Side-chain substitutions in a minibinder against a CDGSH zinc finger protein

The target is a bacterial iron-binding zinc finger CDGSH type domain-containing protein.

Target sequence: MADTIIRGRKNGPLLISGLASYVDGEGNKQTTGGSTVALCRCGASANKPFCDGAHRKISFEAPAIELSVTPADD

Starting binder sequence: SVQDAEDEGDAAIAFINQIIHDIERGRMSKRKAEELARKVREYKGYVRENYREFIRNARSRRERREIREVMRRKSRIARRLRRKLKRLIRRMN

The two are predicted to dock like this:
Amino acid sequence: MADTIIRGRKNGPLLISGLASYVDGEGNKQTTGGSTVALCRCGASANKPFCDGAHRKISFEAPAIELSVTPADD
Amino acid sequence: SVQDAEDEGDAAIAFINQIIHDIERGRMSKRKAEELARKVREYKGYVRENYREFIRNARSRRERREIREVMRRKSRIARRLRRKLKRLIRRMN
Repeated sequence: MADTIIRGRKNGPLLISGLASYVDGEGNKQTTGGSTVALCRCGASANKPFCDGAHRKISFEAPAIELSVTPADD
Repeated sequence: SVQDAEDEGDAAIAFINQIIHDIERGRMSKRKAEELARKVREYKGYVRENYREFIRNARSRRERREIREVMRRKSRIARRLRRKLKRLIRRMN
């Protein structure tokens, strides 16, 4: 199984290829749509945890990054 | 860079797709969907500005051509999704 890659877009969200399952703030199990998950790291999204473009409005600054996630105890 | 163009397009597509997904699952009010749709339209302008910058900063004719190809492909997908979003919102209660 390939490592999960998380790409931080310069001055923008974190991007993960694939689908995710999560529990929302009300305790309901949810899934994401589409083939890419875009997560807010700027703190200003009106649709947290997902990116809604707010990073551009607040002129958020952060470097592009790439994380390769390997399970810790395997 | 070409990766910047891919990421820019993917972020825009992910934004629209998440809204559509939530509407189709009955997990979003019409008021919220309309709010997010306005943000989608605003974000389109930011995406366009970023692609212009990526093209301007391309290091070669080959890289510029590749960035333009990515831009065209991602924009076509995003345009289709924005149209679907409009249709879905019109049908909400």

All structures here are modelled, and every statement about binding is a prediction drawn from the modelled interface rather than a measurement.

The first variant makes two substitutions in the binder, Gln3Met and Tyr43Phe. In its parent, the starting design, Gln3 in helix 1 rests on target Arg7, while Tyr43 in helix 2 hydrogen-bonds to target Arg9 and touches Gly53 and His55. The variant is predicted to bind less avidly than the parent. Met3 still meets target Arg7, but Phe43, now against target Gly53 and Arg56, lacks the hydrogen bond. The missing hydroxyl is a plausible cause.

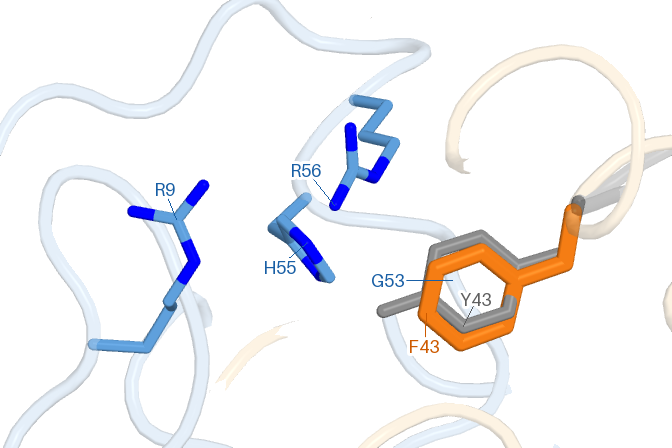
Tyr43Phe near target Arg9, Gly53, His55 and Arg56, with the old side chain gray, the new one orange and target residues blue. Dashes in these pictures mark polar contacts in a single prediction; the text goes by what most predictions agree on, which may be fewer bonds.

Asn17Glu and Asn50Asp replace a helix 1 amide lying against target Gly34 and a helix 2 amide hydrogen-bonded to target Arg56. Under these substitutions, predicted affinity moves upward, and the variant becomes the parent. Glu17 keeps the same neighbour, while Asp50 forms salt bridges with target Arg9 and Arg56. A carboxylate shared by two arginines may outweigh the losses, which include the Lys39 salt bridge to target Asp52 and the Tyr43 hydrogen bond to target Arg9.

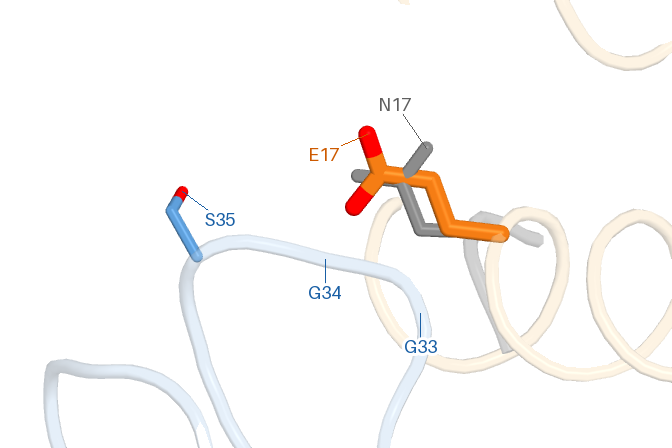
Asn17Glu beside target Gly33, Gly34 and Ser35.

Glu17Ser and Leu36Ser shorten the side chains that meet target Gly34 and, from helix 2, target Asn47. The pair hurts computed binding. Ser17 only grazes the target, Ser36 has no stable contact, and binder Lys32 loses its hydrogen bond to the backbone of target Ala46. Serine is probably too short at one or both sites, and the return of the Lys39 salt bridge does not compensate.

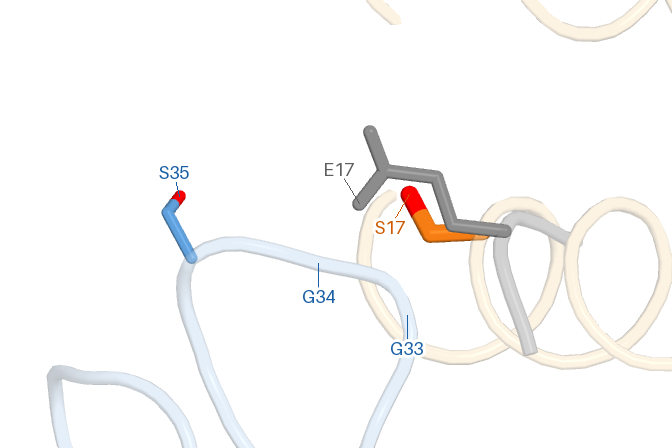
Glu17Ser beside target Gly33, Gly34 and Ser35.

Arg38Ile and Lys39His remove two positive charges from helix 2. Arg38 has no lasting target contact, whereas Lys39 touches target Ala46 and Asp52 but sits near the like charge of target Lys57. This variant is expected to bind more avidly than the parent, and replaces it. His39 hydrogen-bonds to target Asp52, Ile38 stays off the interface, and binder Leu36 gains contact with target Ala46. A largely neutral histidine may engage the aspartate without repelling the lysine, although Arg38Ile could also contribute.

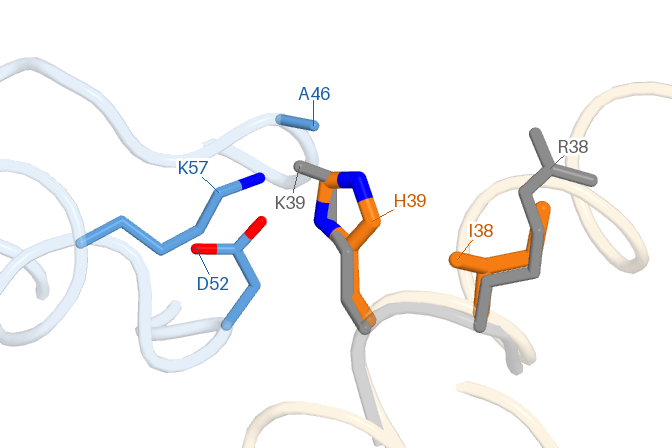
Lys39His and Arg38Ile, with target Ala46, Asp52 and Lys57.

Leu36Phe enlarges the residue nestled against target Ala46 and Asn47, and Phe54Asn removes a helix 2 ring that brushes target Arg9. Modelled affinity falls sharply. Phe36 retains both neighbours and Asn54 makes no steady contact, while binder Lys32 and His39 lose their hydrogen bonds to the target. The larger ring may wedge the surfaces apart, though the loss of Phe54 may matter too.

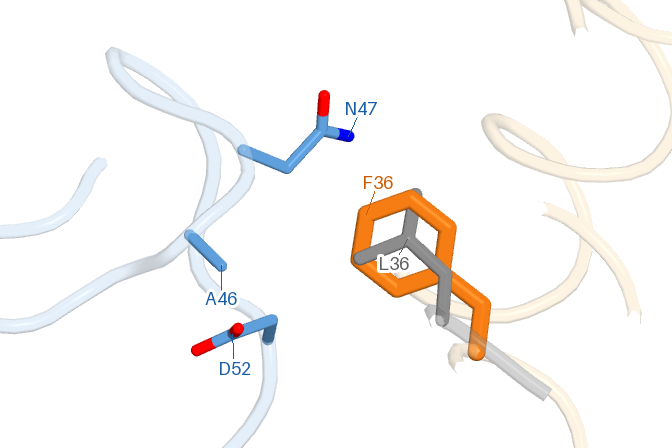
Leu36Phe near target Ala46, Asn47 and Asp52.

Gln18Ser and Asp50Gln alter two polar contacts. Gln18, in helix 1, hydrogen-bonds to the backbone of target Gly33 and lies on target Phe50, and Asp50 bridges target Arg9 and Arg56. The combination badly hurts predicted binding. Ser18 merely skims target Asn47, Gln50 offers only a hydrogen bond to target Arg9, and binder Lys32 and Leu36 lose their contacts. Lost reach at 18 and lost charge at 50 are both likely costs.

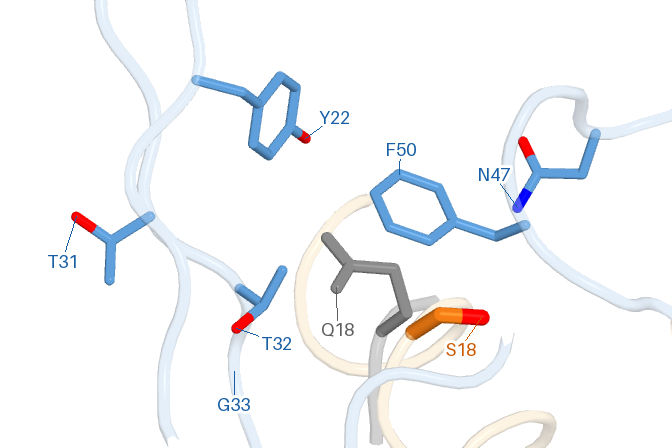
Gln18Ser near target Gly33, Asn47 and Phe50.

Gln3Trp, Gln18Val, Leu36Tyr and His39Ala change the residues facing, respectively, target Arg7, Gly33 and Phe50, Ala46 and Asn47, and Asp52. The variant is predicted to bind far less avidly than the parent. It has no reliable placement on the target, so its contacts cannot be described. Removing two hydrogen-bonding side chains while adding two bulky rings may be more than the interface can absorb.

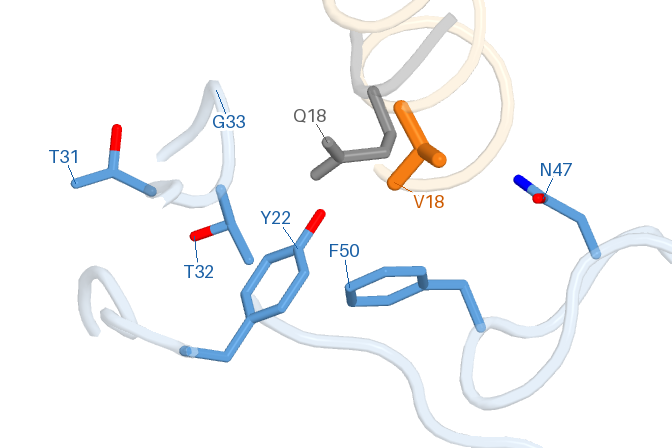
Gln18Val, with target Gly33, Asn47 and Phe50.

Glu17Asn and His39Lys restore two starting residues, at the contact with target Gly34 and the hydrogen bond to target Asp52. Under these reversions, computed affinity moves downward. Asn17 still touches the glycine, but Lys39 meets the aspartate without that bond and again approaches target Lys57. Since Ile38 is retained, the result supports a real contribution from His39, Glu17 or both.

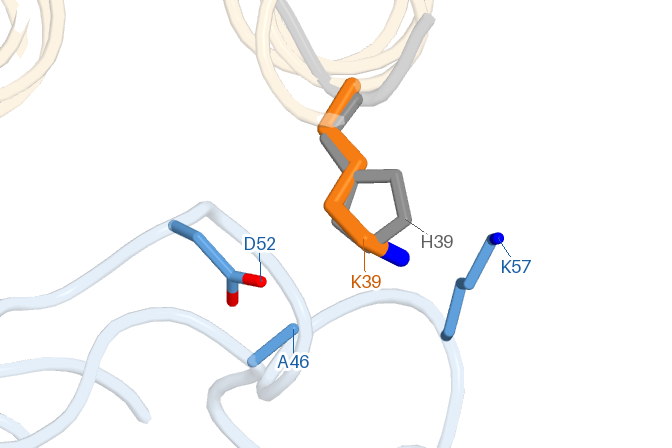
His39Lys near target Ala46, Asp52 and Lys57.

Gln18Ile replaces the amide bonded to target Gly33, and Arg25Gln changes a helix 1 residue in faint contact with target Gln30. Together they greatly harm modelled binding. Ile18 lies against target Thr32 and Phe50 but cannot make the backbone hydrogen bond, and Gln25 has no steady partner. Because Arg25 is peripheral, the likelier inference is that nonpolar contact alone is insufficient at position 18.

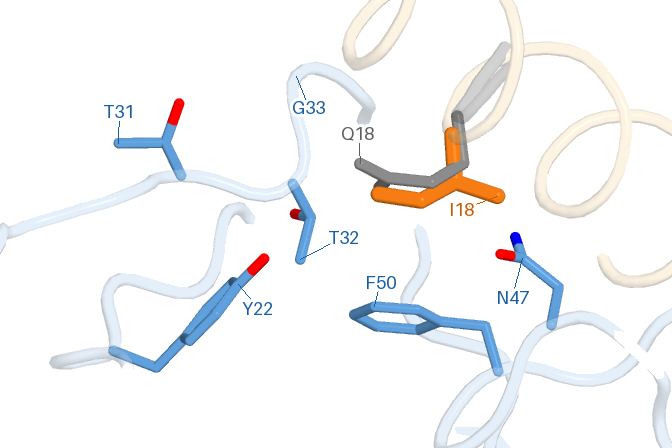
Gln18Ile near target Thr32, Gly33 and Phe50.

Ala12Tyr in helix 1, Glu42Asp and Lys44Leu in helix 2, and Arg61Glu in helix 3 come together. Of the old residues, only Glu42 engages the target, through a salt bridge to its Lys57. The variant is expected to bind more avidly than the parent, and all four substitutions are carried forward. Asp42 keeps the salt bridge and also rests against that lysine, while the other three remain out of contact. The shorter acid may fit more closely, but effects on the binder's fold or net charge are also possible.

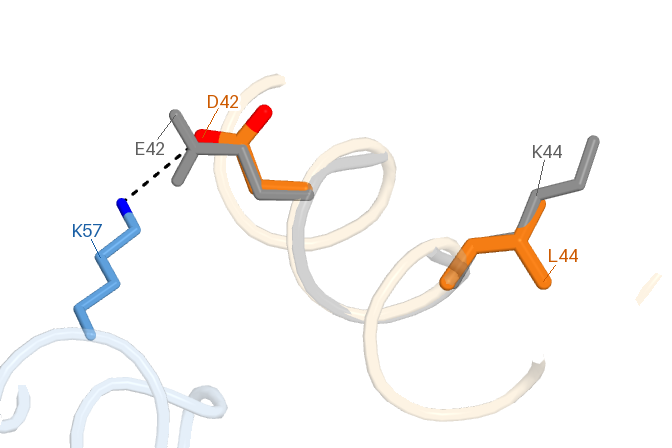
Glu42Asp and Lys44Leu, with target Lys57.

Asp10His changes a helix 1 residue lying on target Thr36, and Arg27Asn a loop residue that scarcely reaches target Gln30. Predicted affinity does not move appreciably, and the parent is kept. His10 preserves the threonine contact, and Asn27 gains a hydrogen bond to the glutamine. Such a bond at the interface edge may do little more than replace one to water.

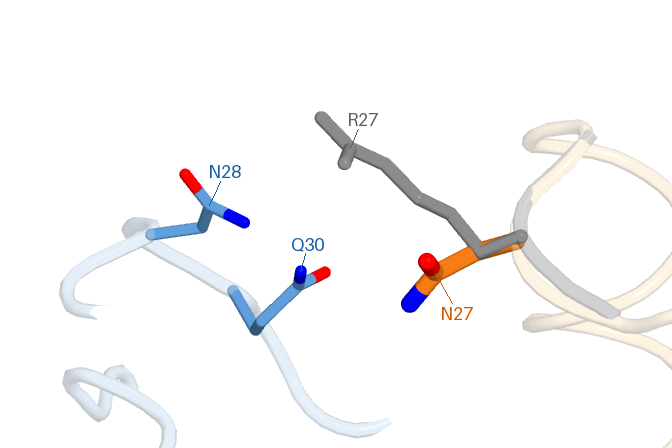
Arg27Asn beside target Asn28 and Gln30.

Ala11Leu, Phe15Val and Glu17Gly in helix 1 are combined with Phe54Leu. Ala11 lightly touches target Pro13, Leu15 and Ala38, and the others rest on target Asp52, Gly34 and Arg9, respectively. The set hurts computed binding. Leu11 meets target Arg9 and Pro13, and Val15 meets target Cys51 and Asp52, but Gly17 and Leu54 lose contact and binder Asp7 loses its salt bridge to target Arg7. Leucine at 11 may displace helix 1, which glycine could also destabilize.

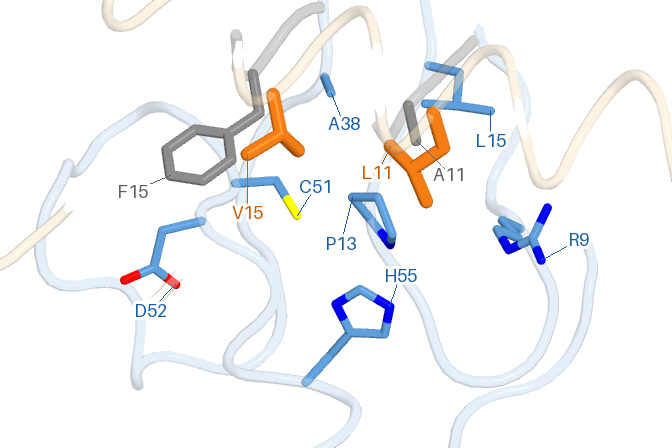
Ala11Leu and Phe15Val near target Arg9, Pro13, Cys51 and Asp52.

Glu8Arg reverses a helix 1 charge paired with target Arg9, and Ala11Leu again enlarges the alanine beside target Pro13. This variant is predicted to bind much less avidly than the parent. Arg8 now lies against the target arginine, Leu11 touches target Pro13 and Cys51, and binder Asp42 loses its salt bridge to target Lys57. Turning an attraction into a repulsion probably compounds any crowding at position 11.

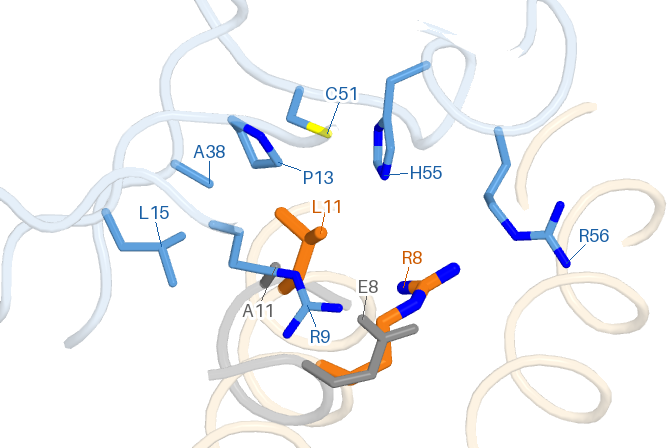
Ala11Leu and Glu8Arg near target Arg9, Pro13 and Cys51.

His21Tyr replaces a helix 1 residue that hydrogen-bonds to the backbone of target Thr31 and touches Thr32 and Gly33, while Glu49Gln neutralizes a helix 2 acid paired with target Arg56. Under this pair, modelled affinity declines. Tyr21 lies on target Thr31 and Gly33 without the backbone bond, and Gln49 holds the arginine by a hydrogen bond in place of a salt bridge. Either change could account for the decline.

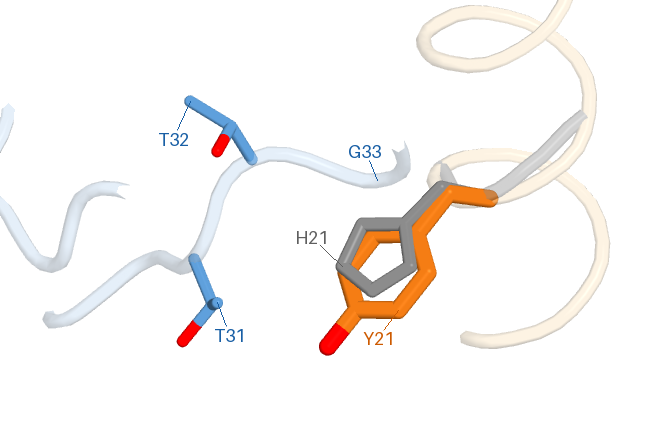
His21Tyr beside target Thr31, Thr32 and Gly33.

Ala11Lys, Glu17Gln, Gln18Leu and His21Ser remodel the face of helix 1 that approaches target Pro13 and follows target Thr31 to Gly34. They severely hurt predicted binding. No trustworthy bound arrangement emerges, so no contacts are available to explain this. Replacing both Gln18 and His21, which bond to the target backbone in the parent, is a reasonable suspect, as is the long lysine at 11.

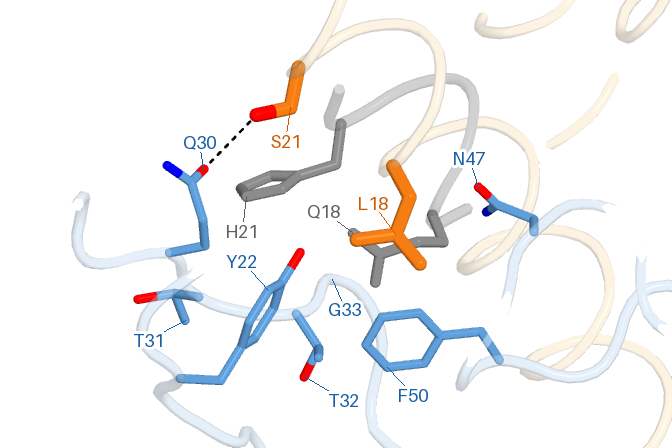
Gln18Leu and His21Ser, with target Thr31, Gly33 and Phe50.

Glu35Lys reverses a helix 2 charge that just reaches target Ala46, and Met71Tyr alters a helix 3 residue outside the interface. The variant is expected to bind about as well as the parent, which is retained. Lys35 remains marginal and Tyr71 makes no steady contact, which may explain the tolerance. Binder Lys32 loses its bond to target Ala46, suggesting that this bond is dispensable.

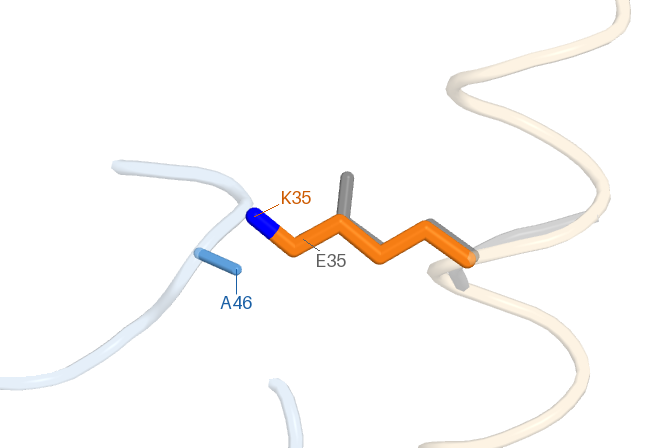
Glu35Lys beside target Ala46.

Asp4Gln neutralizes a helix 1 acid at the fringe of target Arg9, and Leu36Val trims the side chain covering target Ala46 and Asn47. Computed affinity drops steeply. Gln4 only brushes target Lys10, Val36 loses steady contact, and the hydrogen bonds from binder Lys32 and His39 disappear. Valine, like serine, seems too short here, though the lost negative charge may add to the effect.

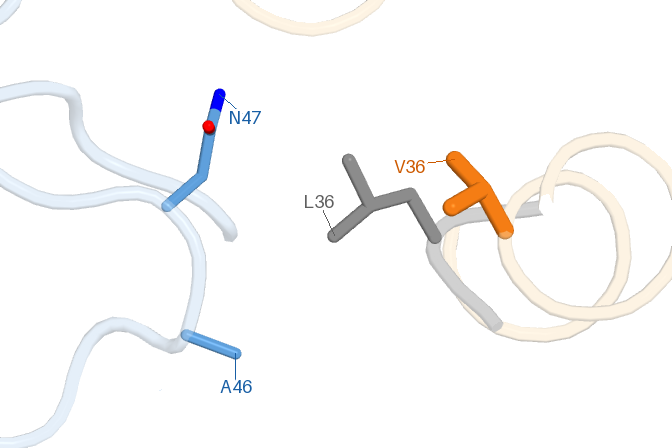
Leu36Val beside target Ala46 and Asn47.

Ala11Leu, at the light contact with target Pro13, is paired with Tyr43His, which replaces a ring spanning target Cys51, Asp52, Gly53 and His55. The pair hurts modelled binding. Leu11 reaches target Arg9 and Pro13, while His43 touches only target Gly53 and Arg56. The smaller ring probably covers this surface less well, and the added contacts of Leu11 again bring no evident benefit.

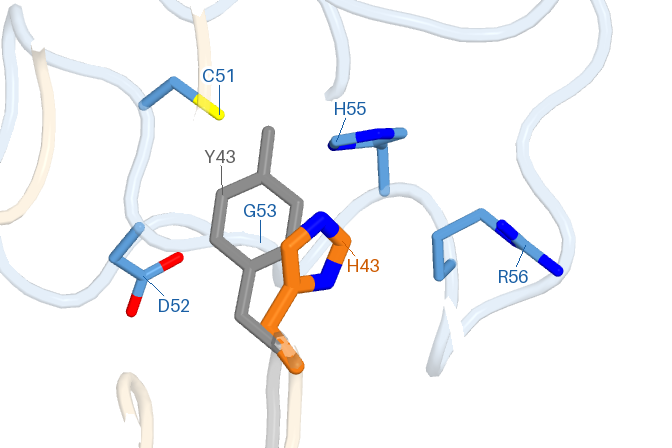
Tyr43His near target Cys51, Asp52, Gly53, His55 and Arg56.

Tyr46Glu replaces a helix 2 residue that lies on target Arg56 and Lys57 and shares a backbone hydrogen bond with the former, and Asp50Tyr removes the acid bridging target Arg9 and Arg56. The variant is predicted to bind far less avidly than the parent. Both new residues merely touch target Arg56, with no salt bridge. Net charge is unchanged, so the placement of the acid and the ring appears to be what matters.

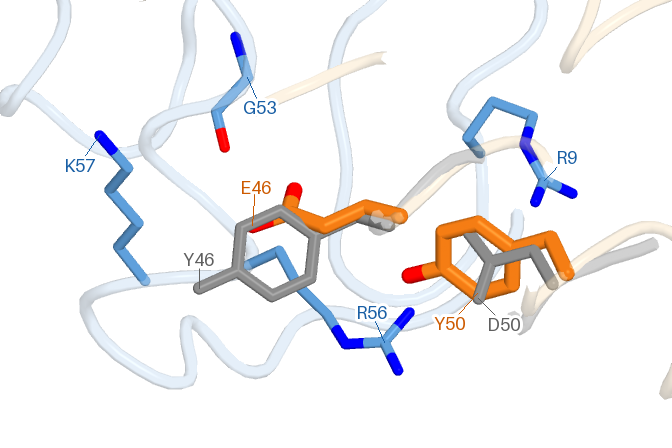
Tyr46Glu and Asp50Tyr near target Arg9, Gly53, Arg56 and Lys57.

The best design carries Ala12Tyr, Asn17Glu, Arg38Ile, Lys39His, Glu42Asp, Lys44Leu, Asn50Asp and Arg61Glu. It is predicted to bind far better than the starting design, and its interface is modelled with confidence.

Final binder sequence: SVQDAEDEGDAYIAFIEQIIHDIERGRMSKRKAEELAIHVRDYLGYVREDYREFIRNARSERERREIREVMRRKSRIARRLRRKLKRLIRRMN

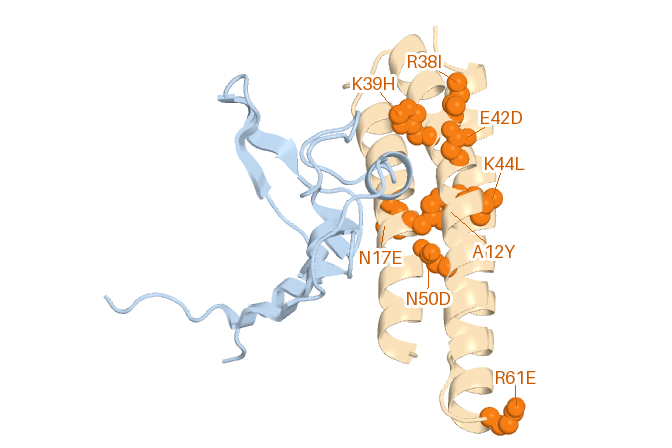
The final complex, with the target pale blue, the binder pale orange and the side chains that differ from the start as orange spheres.

The predictions favor a binder whose first two helices meet the target's basic residues with well-placed acids: Asp7 for target Arg7, Glu8 for target Arg9, Asp42 for target Lys57, Glu49 for target Arg56, and Asp50 between target Arg9 and Arg56. They also favor neutral hydrogen-bonding side chains, with Gln18 and His21 along the target backbone at Gly33 and Thr31, and His39 facing target Asp52. The preferred packing comes from a small residue at binder position 11, leucine at 36, and tyrosines at 43 and 46.

Because every variant combines substitutions, these preferences are inferences, best supported where a position is changed repeatedly. Binder positions 10, 27, 35 and 71 appear to tolerate the changes tried. The predictions disfavor positive charge at 8 or 39, loss of the acid at 50, a short or nonpolar residue at 18, added bulk at 11, and either a smaller or an aromatic side chain at 36.